The target is an acyl-CoA thioesterase from an Actinomycetes bacterium.

Target sequence: MTHRLEIALRWADLDLMGHVNNVRMAEMVQEARVVFAMGLAGEAGIGPTAVGAEGFSQVIARVEIDYLRQVLLTDRLITFDTSVERVGTTSFTVIHVGRVPDGHDVVRARSVMVCIDPASGRSAPIPAEWRVALESRAEAS

Starting minibinder sequence: QSRLVRVFIGELEIDLEIVTEPRGRSVVANVEGEVILADGTRLRERLEFEYPNVSLDEGLSDAFPDALLRLVNIGYRAAQ

This is the structural model for those sequences.
């Protein structure tokens, strides 16, 4: 199963130098994270509306973004793929890679997500259904 | 302000276009969505969201997860 996000580039995404600006790139990474979360919920058998509702609440503990290559309007779109790098007890790490149609990586991001017990606000172990889905994605990469 | 996006989640393909415009102090996001099931069935949807006291960019950013959630649920329901 593949979770993929394709975003068409538009003039409003560009800075004055004619490149997609860093703020917009960071927003695209966030959008890739949303797509991944909805796909994960489906694989766990919970349904996307249950993300954050049934005791699986998650927060971003850390985001690292590497801007690898300038992106121009003539690149037309960026495609994001998300993979699982690591599954811990209460946290997991995902990698987002954005590519342009000519095959170049243009952005790479690492997100550390922490599962939160919504009642206590403290970190909590990854629920079993989510862990199975996350681990299957880590093994496939 | 507009955004054209294609999302692949599980066996669903979701094509969506989000167009934002101001309405007073609010931003309205109009969404044209198409959910494509594994068997090739295409479901077309029109959605509207209103976000008070935000910029056009904030409205566009808020509309993406809201629209995607609606369209994914439509796709899952139709596939069952």
């Amino acid at each position: 199963m593949t979770h993929r996000l394709e975003i068409a580039l538009r003039w409003a995404d560009l800075d004055l130098m004619g490149h997609v600006n860093n703020v917009r790139m960071a927003e695209m990474v966030q959008e890739a994270r949303v797509v991944f979360a909805m796909g994960l919920a489906g694989e766990a058998g919970i349904g996307p509306t249950a993300v954050g509702a049934e005791g699986f609440s998650q927060v971003i503990a850390r985001v690292e973004i590497d801007y690898l290559r300038q992106v121009l309007l003539t690149d037309r779109l960026i495609t994001f793929d998300t993979s699982v790098e690591r599954v811990g007890t209460t946290s997991f790490t995902v990698i987002h890679v954005g590519r342009v149609p000519d095959g170049h990586d243009v952005v790479r991001a690492r997100s550390v997500m922490v599962c939160i017990d919504p009642a206590s606000g403290r970190s909590a172990p990854i629920p079993a259904e989510w862990r199975v889905a996350l681990e299957s994605r880590a093994e496939a990469s | 302000q507009s955004r054209l996006v294609r999302v692949f989640i599980g066996e669903l393909e979701i094509d969506l276009e989000i167009v934002t415009e101001p309405r007073g102090r609010s931003v309205v996001a109009n969404v044209e969505g198409e959910v494509i099931l594994a068997d090739g069935t295409r479901l077309r949807e029109r959605l509207e969201f209103e976000y008070p006291n935000v910029s056009l960019d904030e409205g566009l950013s808020d509309a993406f997860p809201d629209a995607l959630l609606r369209l994914v649920n439509i796709g899952y329901r139709a596939a069952q």

All structures and binding effects here are computed predictions that experiments would have to confirm.

Problem. Would you expect L68F to loosen the starting binder's hold on the target?

Solution. Yes, the predicted hold is far looser. On the binder's helix, Phe68 meets the target's Val35 and Met38, just as leucine does. However, binder Ile9 trades target Val35 for Gly39, and binder Phe64 loses target Val34. The larger ring probably crowds its neighbours. The starting design remains the template.

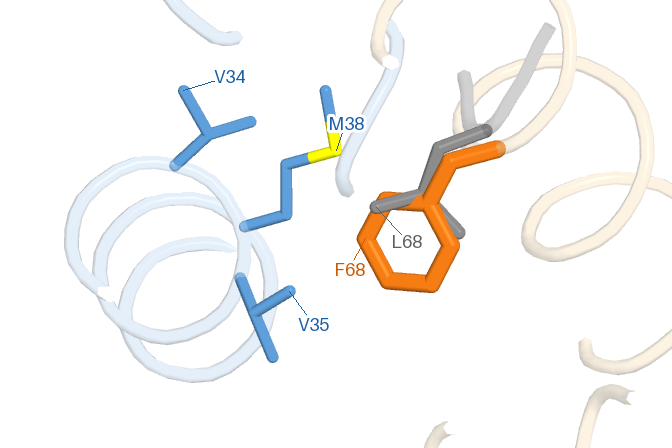
L68F beside target Val34, Val35 and Met38, with the old side chain gray, the new one orange and target residues blue. In every panel, a dashed line is a polar contact in that particular model; the text follows the consensus of the predictions, so the two can differ.

Problem. Is the R6K variant going to bind the target worse?

Solution. No, it is predicted to bind about equally. On the binder's first strand, Lys6 keeps arginine's backbone hydrogen bonding and packing with target Glu6. The salt bridge disappears, as does binder Phe8's contact with that glutamate, so both seem dispensable here. The template keeps arginine.

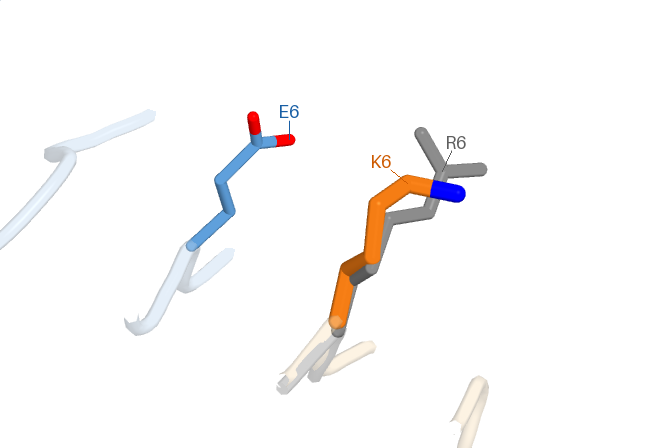
R6K beside target Glu6.

Problem. Would the V7M variant outcompete the template for the target?

Solution. No, it is predicted to lose badly. Val7, on the same strand, rests against the target's helical Val35. With methionine, the complex cannot be modelled reliably, so the new contacts are unknown. A short, branched side chain may fit where a long one cannot. Valine stays.

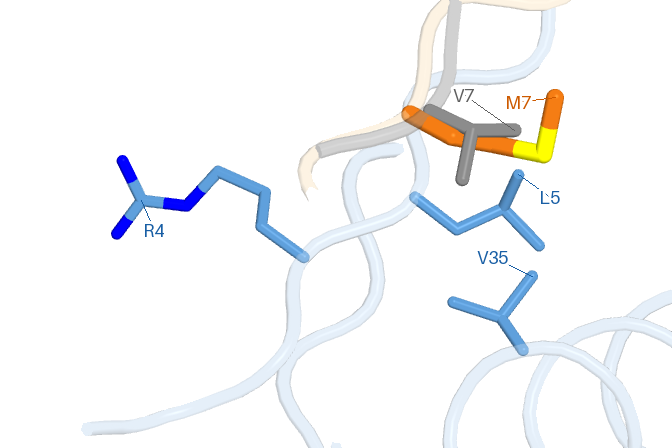
V7M with target Arg4, Leu5 and Val35.

Problem. Does F64Q/L69A/Y76F hurt binding?

Solution. Yes, predicted binding suffers greatly. Along the binder's helix, Phe64 covers target Glu31, Val34 and Val35, whereas glutamine only hydrogen-bonds to Glu31. Leu69 reaches target Met38, Pro48 and Thr49, whereas alanine just grazes Met38. The ring at binder position 76 moves from target Pro48 to Gly42. Lost nonpolar contact is a likely cause, though no single change can be blamed. The template stands.

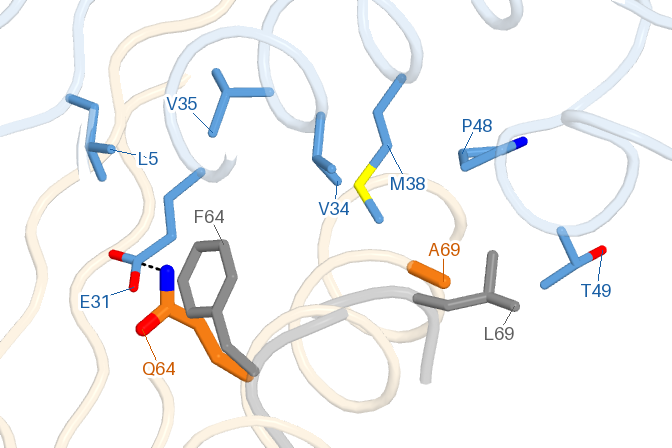
F64Q/L69A with target Glu31, Val34, Val35, Met38, Pro48 and Thr49.

Problem. Would you expect V5R to loosen the binder's hold?

Solution. No, the modelled hold tightens. The binder's Val5 only brushes target Leu5 and Glu6. Arginine extends from the strand to lie against target Leu5 and Ile7 and form a salt bridge with Glu31, so both its length and its charge seem useful. Binder Asp57 also gains a salt bridge with target Arg24. This design becomes the template.

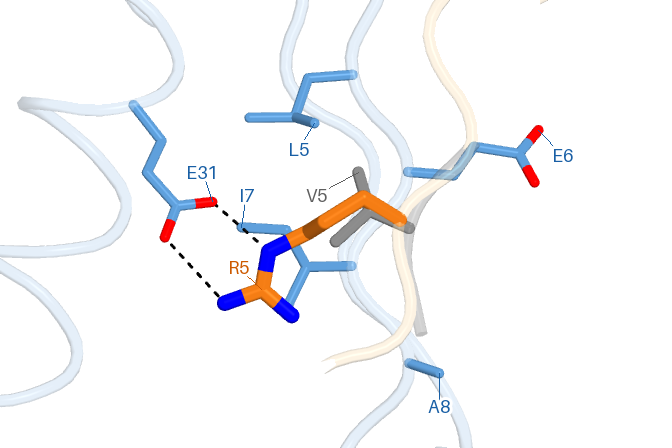
V5R with target Leu5, Ile7 and Glu31.

Problem. Is the Y76R variant going to bind worse?

Solution. No, computed binding is about the same. The binder's Tyr76 lies against target Gly42 and Pro48, while arginine instead hydrogen-bonds to the backbone of target Met38. The new bond may offset the lost packing. Tyrosine is retained.

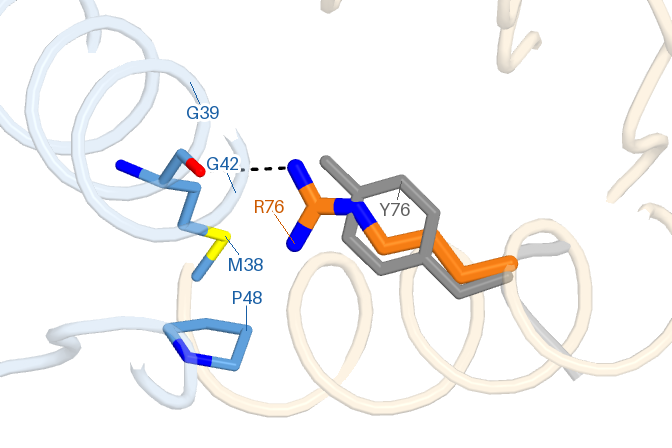
Y76R with target Met38, Gly42 and Pro48.

Problem. Would L4V/F64I/V72F outcompete the template?

Solution. No, it is expected to fall far behind. Binder Val4 preserves leucine's contacts with target Ala8, and Phe72 adds target Met38 and Gly42 to valine's Pro48 contact. But Ile64 keeps only target Glu31, giving up the ring's contacts with Leu5 and Val35. Binder Gly10 also loses backbone pairing with target Thr2, and binder Arg3 and Ser61 lose their links to target Glu27. Position 64 is a plausible culprit, but is not isolated. None of these changes is kept.

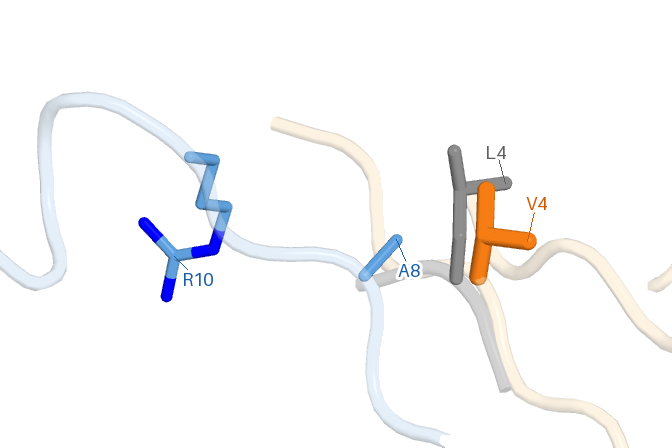
L4V with target Ala8 and Arg10.

Problem. Does Q1D hurt binding?

Solution. No, predicted binding is essentially unchanged. The binder's terminal Gln1 has no lasting contact with the target, and aspartate only skims target Arg10 and Ala12. Opposite charges are near each other, but no salt bridge forms. The template keeps glutamine.

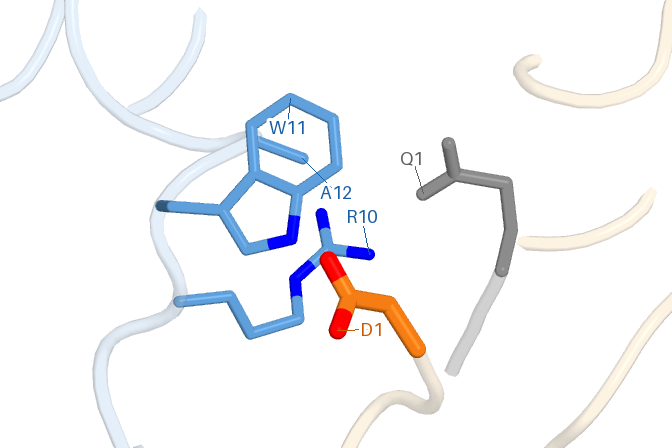
Q1D near target Arg10 and Ala12.

Problem. Would you expect Q1D/L69R/V72L to loosen the hold?

Solution. No, it is predicted to tighten it. Binder Asp1 now forms a salt bridge with target Arg10. Binder Arg69 keeps leucine's contact with target Met38, trades Pro48 for Thr49 and hydrogen-bonds to the backbone of Val51. Binder Leu72 spans target Met38 and Pro48, where valine reaches only the proline.

Binder Arg3 also rearranges, leaving target Glu27, Glu31 and the like-charged Arg24 for Ile7, the Ala8 backbone and a salt bridge with Asp13. Since Q1D alone makes little difference, the helix changes probably matter, but their shares are unknown. All three enter the template.

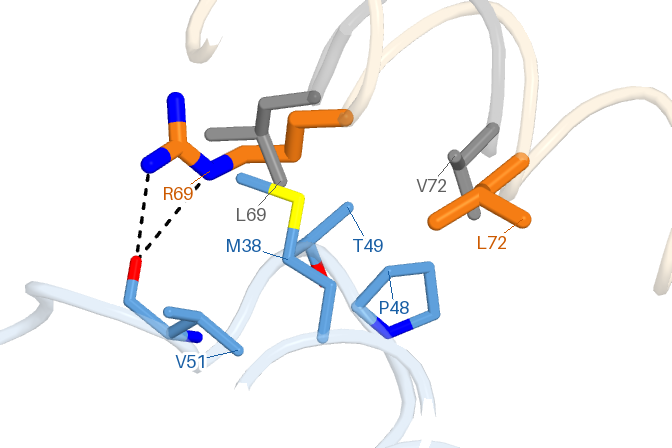
L69R/V72L with target Met38, Pro48, Thr49 and Val51.

Problem. On this template, is the Y76R variant going to bind worse?

Solution. Yes, it is predicted to bind worse. Tyrosine's packing with target Gly42 and Pro48 is again lost, but this time arginine makes no backbone hydrogen bond and merely brushes target Met38 and Gly42. Binder Asn73 also loses target Thr49. The same change can evidently cost more when its compensating bond is absent. Tyr76 stays.

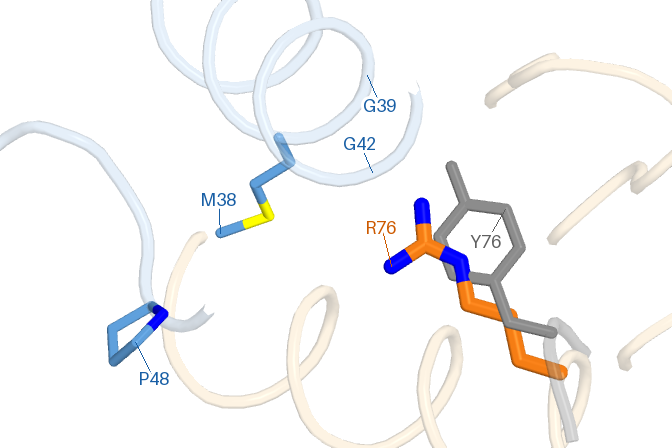
Y76R near target Met38, Gly42 and Pro48.

Problem. Would L4I/F64L/L68W outcompete the template?

Solution. No, it would plausibly lose, according to the prediction. Binder Ile4 keeps the backbone pairing with target Ala8, but Leu64 loses target Val35 and hardly reaches Glu31. Binder Trp68 keeps target Val35, exchanges Met38 for Leu5 and hydrogen-bonds to Glu31. Binder Arg3 loses target Ile7, Ala8 and Asp13. The tryptophan may partly fill the space the Phe64 ring vacates, though the effects cannot be separated. The template is unchanged.

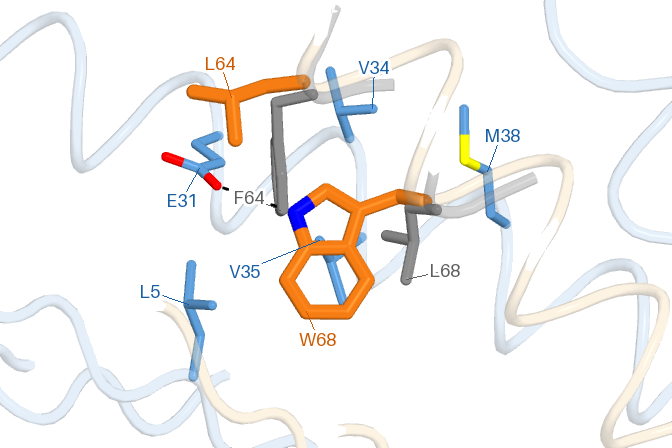
F64L/L68W with target Leu5, Glu31, Val35 and Met38.

Problem. Does D57Y/L68E/N73L hurt binding?

Solution. Yes, it hurts computed binding severely. Binder Tyr57 replaces aspartate's salt bridge to target Arg24 with packing against Ala12 and Arg24 and hydrogen bonds to Asp13 and Arg24. Binder Leu73 touches target Thr49, as asparagine does. Binder Glu68 abandons target Val35 and Met38 and sits beside Glu31, while binder Arg3 again loses its Ile7, Ala8 and Asp13 contacts. Swapping nonpolar packing for adjacent negative charges looks costly, although other changes accompany it. The design is set aside.

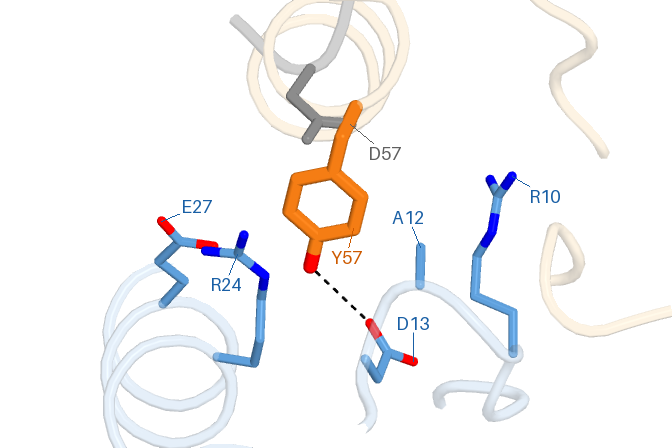
D57Y with target Ala12, Asp13 and Arg24.

Problem. Would you expect L60Q to loosen the hold?

Solution. No, the predicted hold is tighter. Leucine and glutamine at this position on the binder's helix both only graze target Arg10, and binder Arg5 loses its contact with target Leu5. The contacts do not explain the gain. L60Q joins the template.

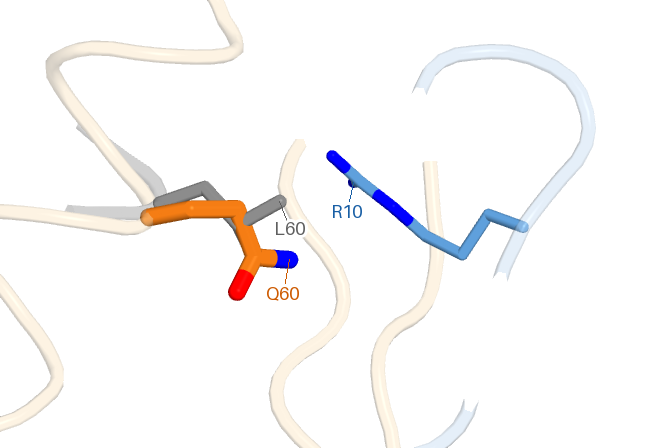
L60Q near target Arg10.

Problem. Is the R6A variant going to bind worse?

Solution. Yes, far worse in the prediction. Binder Ala6 retains backbone pairing with target Glu6 but loses both packing and salt bridge. The binder shifts, its Asp57 losing target Arg10 and its Leu72 and Tyr76 losing target Pro48. Because lysine is tolerated without the salt bridge, a long, perhaps positive, side chain seems to be what counts. Arg6 stays.

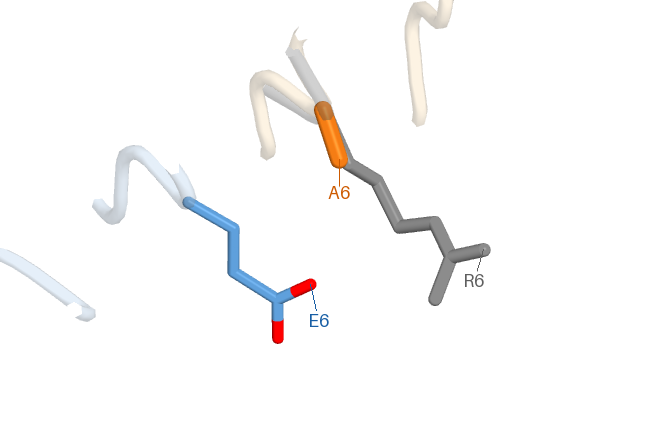
R6A beside target Glu6.

Problem. Would F64G outcompete the template?

Solution. No, it is predicted to lose by a wide margin. The binder's Phe64 nestles among target Leu5, Glu31 and Val35, and glycine keeps none of these contacts. Binder Pro65 gains target Val34, apparently too little to compensate. This isolated change supports the ring's importance, though glycine may also weaken the helix. Phe64 is kept.

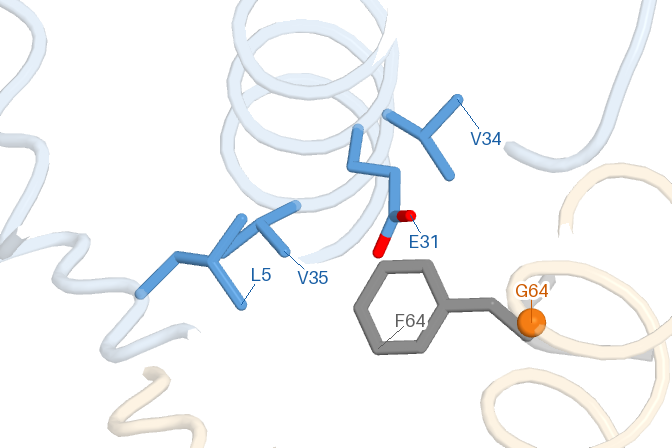
F64G with target Leu5, Glu31, Val34 and Val35.

Problem. Does P65E hurt binding?

Solution. No, modelled binding hardly changes. The binder's Pro65 lightly touches target Val34 and Met38, while glutamate settles against Val34. Binder Ser61 and Arg69 gain hydrogen bonds to target Glu31 and the Pro48 backbone, respectively, but binder Asp57 approaches the like-charged target Glu27. These effects may cancel. The template keeps proline.

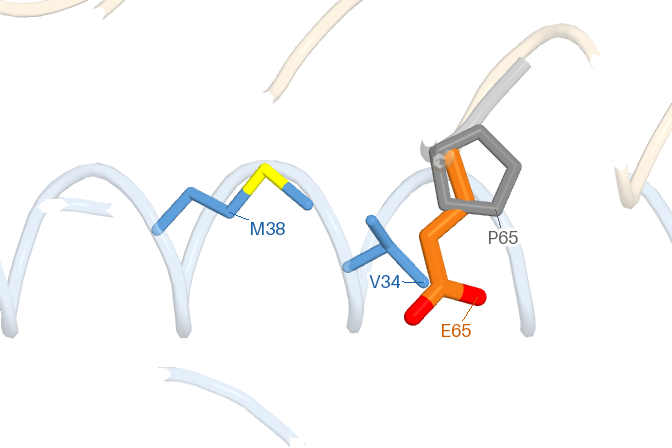
P65E with target Val34 and Met38.

The best design overall carries Q1D/V5R/L60Q/L69R/V72L. It is predicted to bind far better than the starting binder, with a confidently modelled interface.

Final sequence: DSRLRRVFIGELEIDLEIVTEPRGRSVVANVEGEVILADGTRLRERLEFEYPNVSLDEGQSDAFPDALRRLLNIGYRAAQ

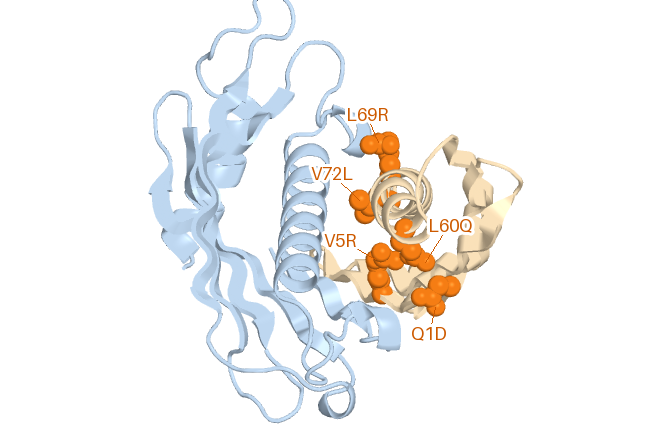
The final complex, with the target pale blue, the binder pale orange and side chains that differ from the start as orange spheres.

For this target, the predictions favor a binder strand whose residues 4, 6, 8 and 10 pair through the backbone with target Ala8, Glu6, Arg4 and Thr2. That strand does best with a long arginine or lysine at position 6, a compact valine at 7 against target Val35, and arginine at 5 reaching target Glu31. The best design also pairs binder Asp1, Arg3 and Asp57 with opposite charges on target Arg10, Asp13 and Arg24, though the value of each pair is not established.

On the binder's helix, the predictions favor Phe64 and Leu68 over the target patch around Val35, and Tyr76 against target Gly42 and Pro48. Arg69 and Leu72, around target Met38 and Pro48, are supported only in combination with Asp1. Glutamine is preferred to leucine at binder position 60 for unclear reasons, and position 65 tolerates glutamate. They argue against shrinking binder positions 6 or 64, lengthening 7, enlarging 68 to phenylalanine and, less certainly, placing a negative charge at 68 beside target Glu31.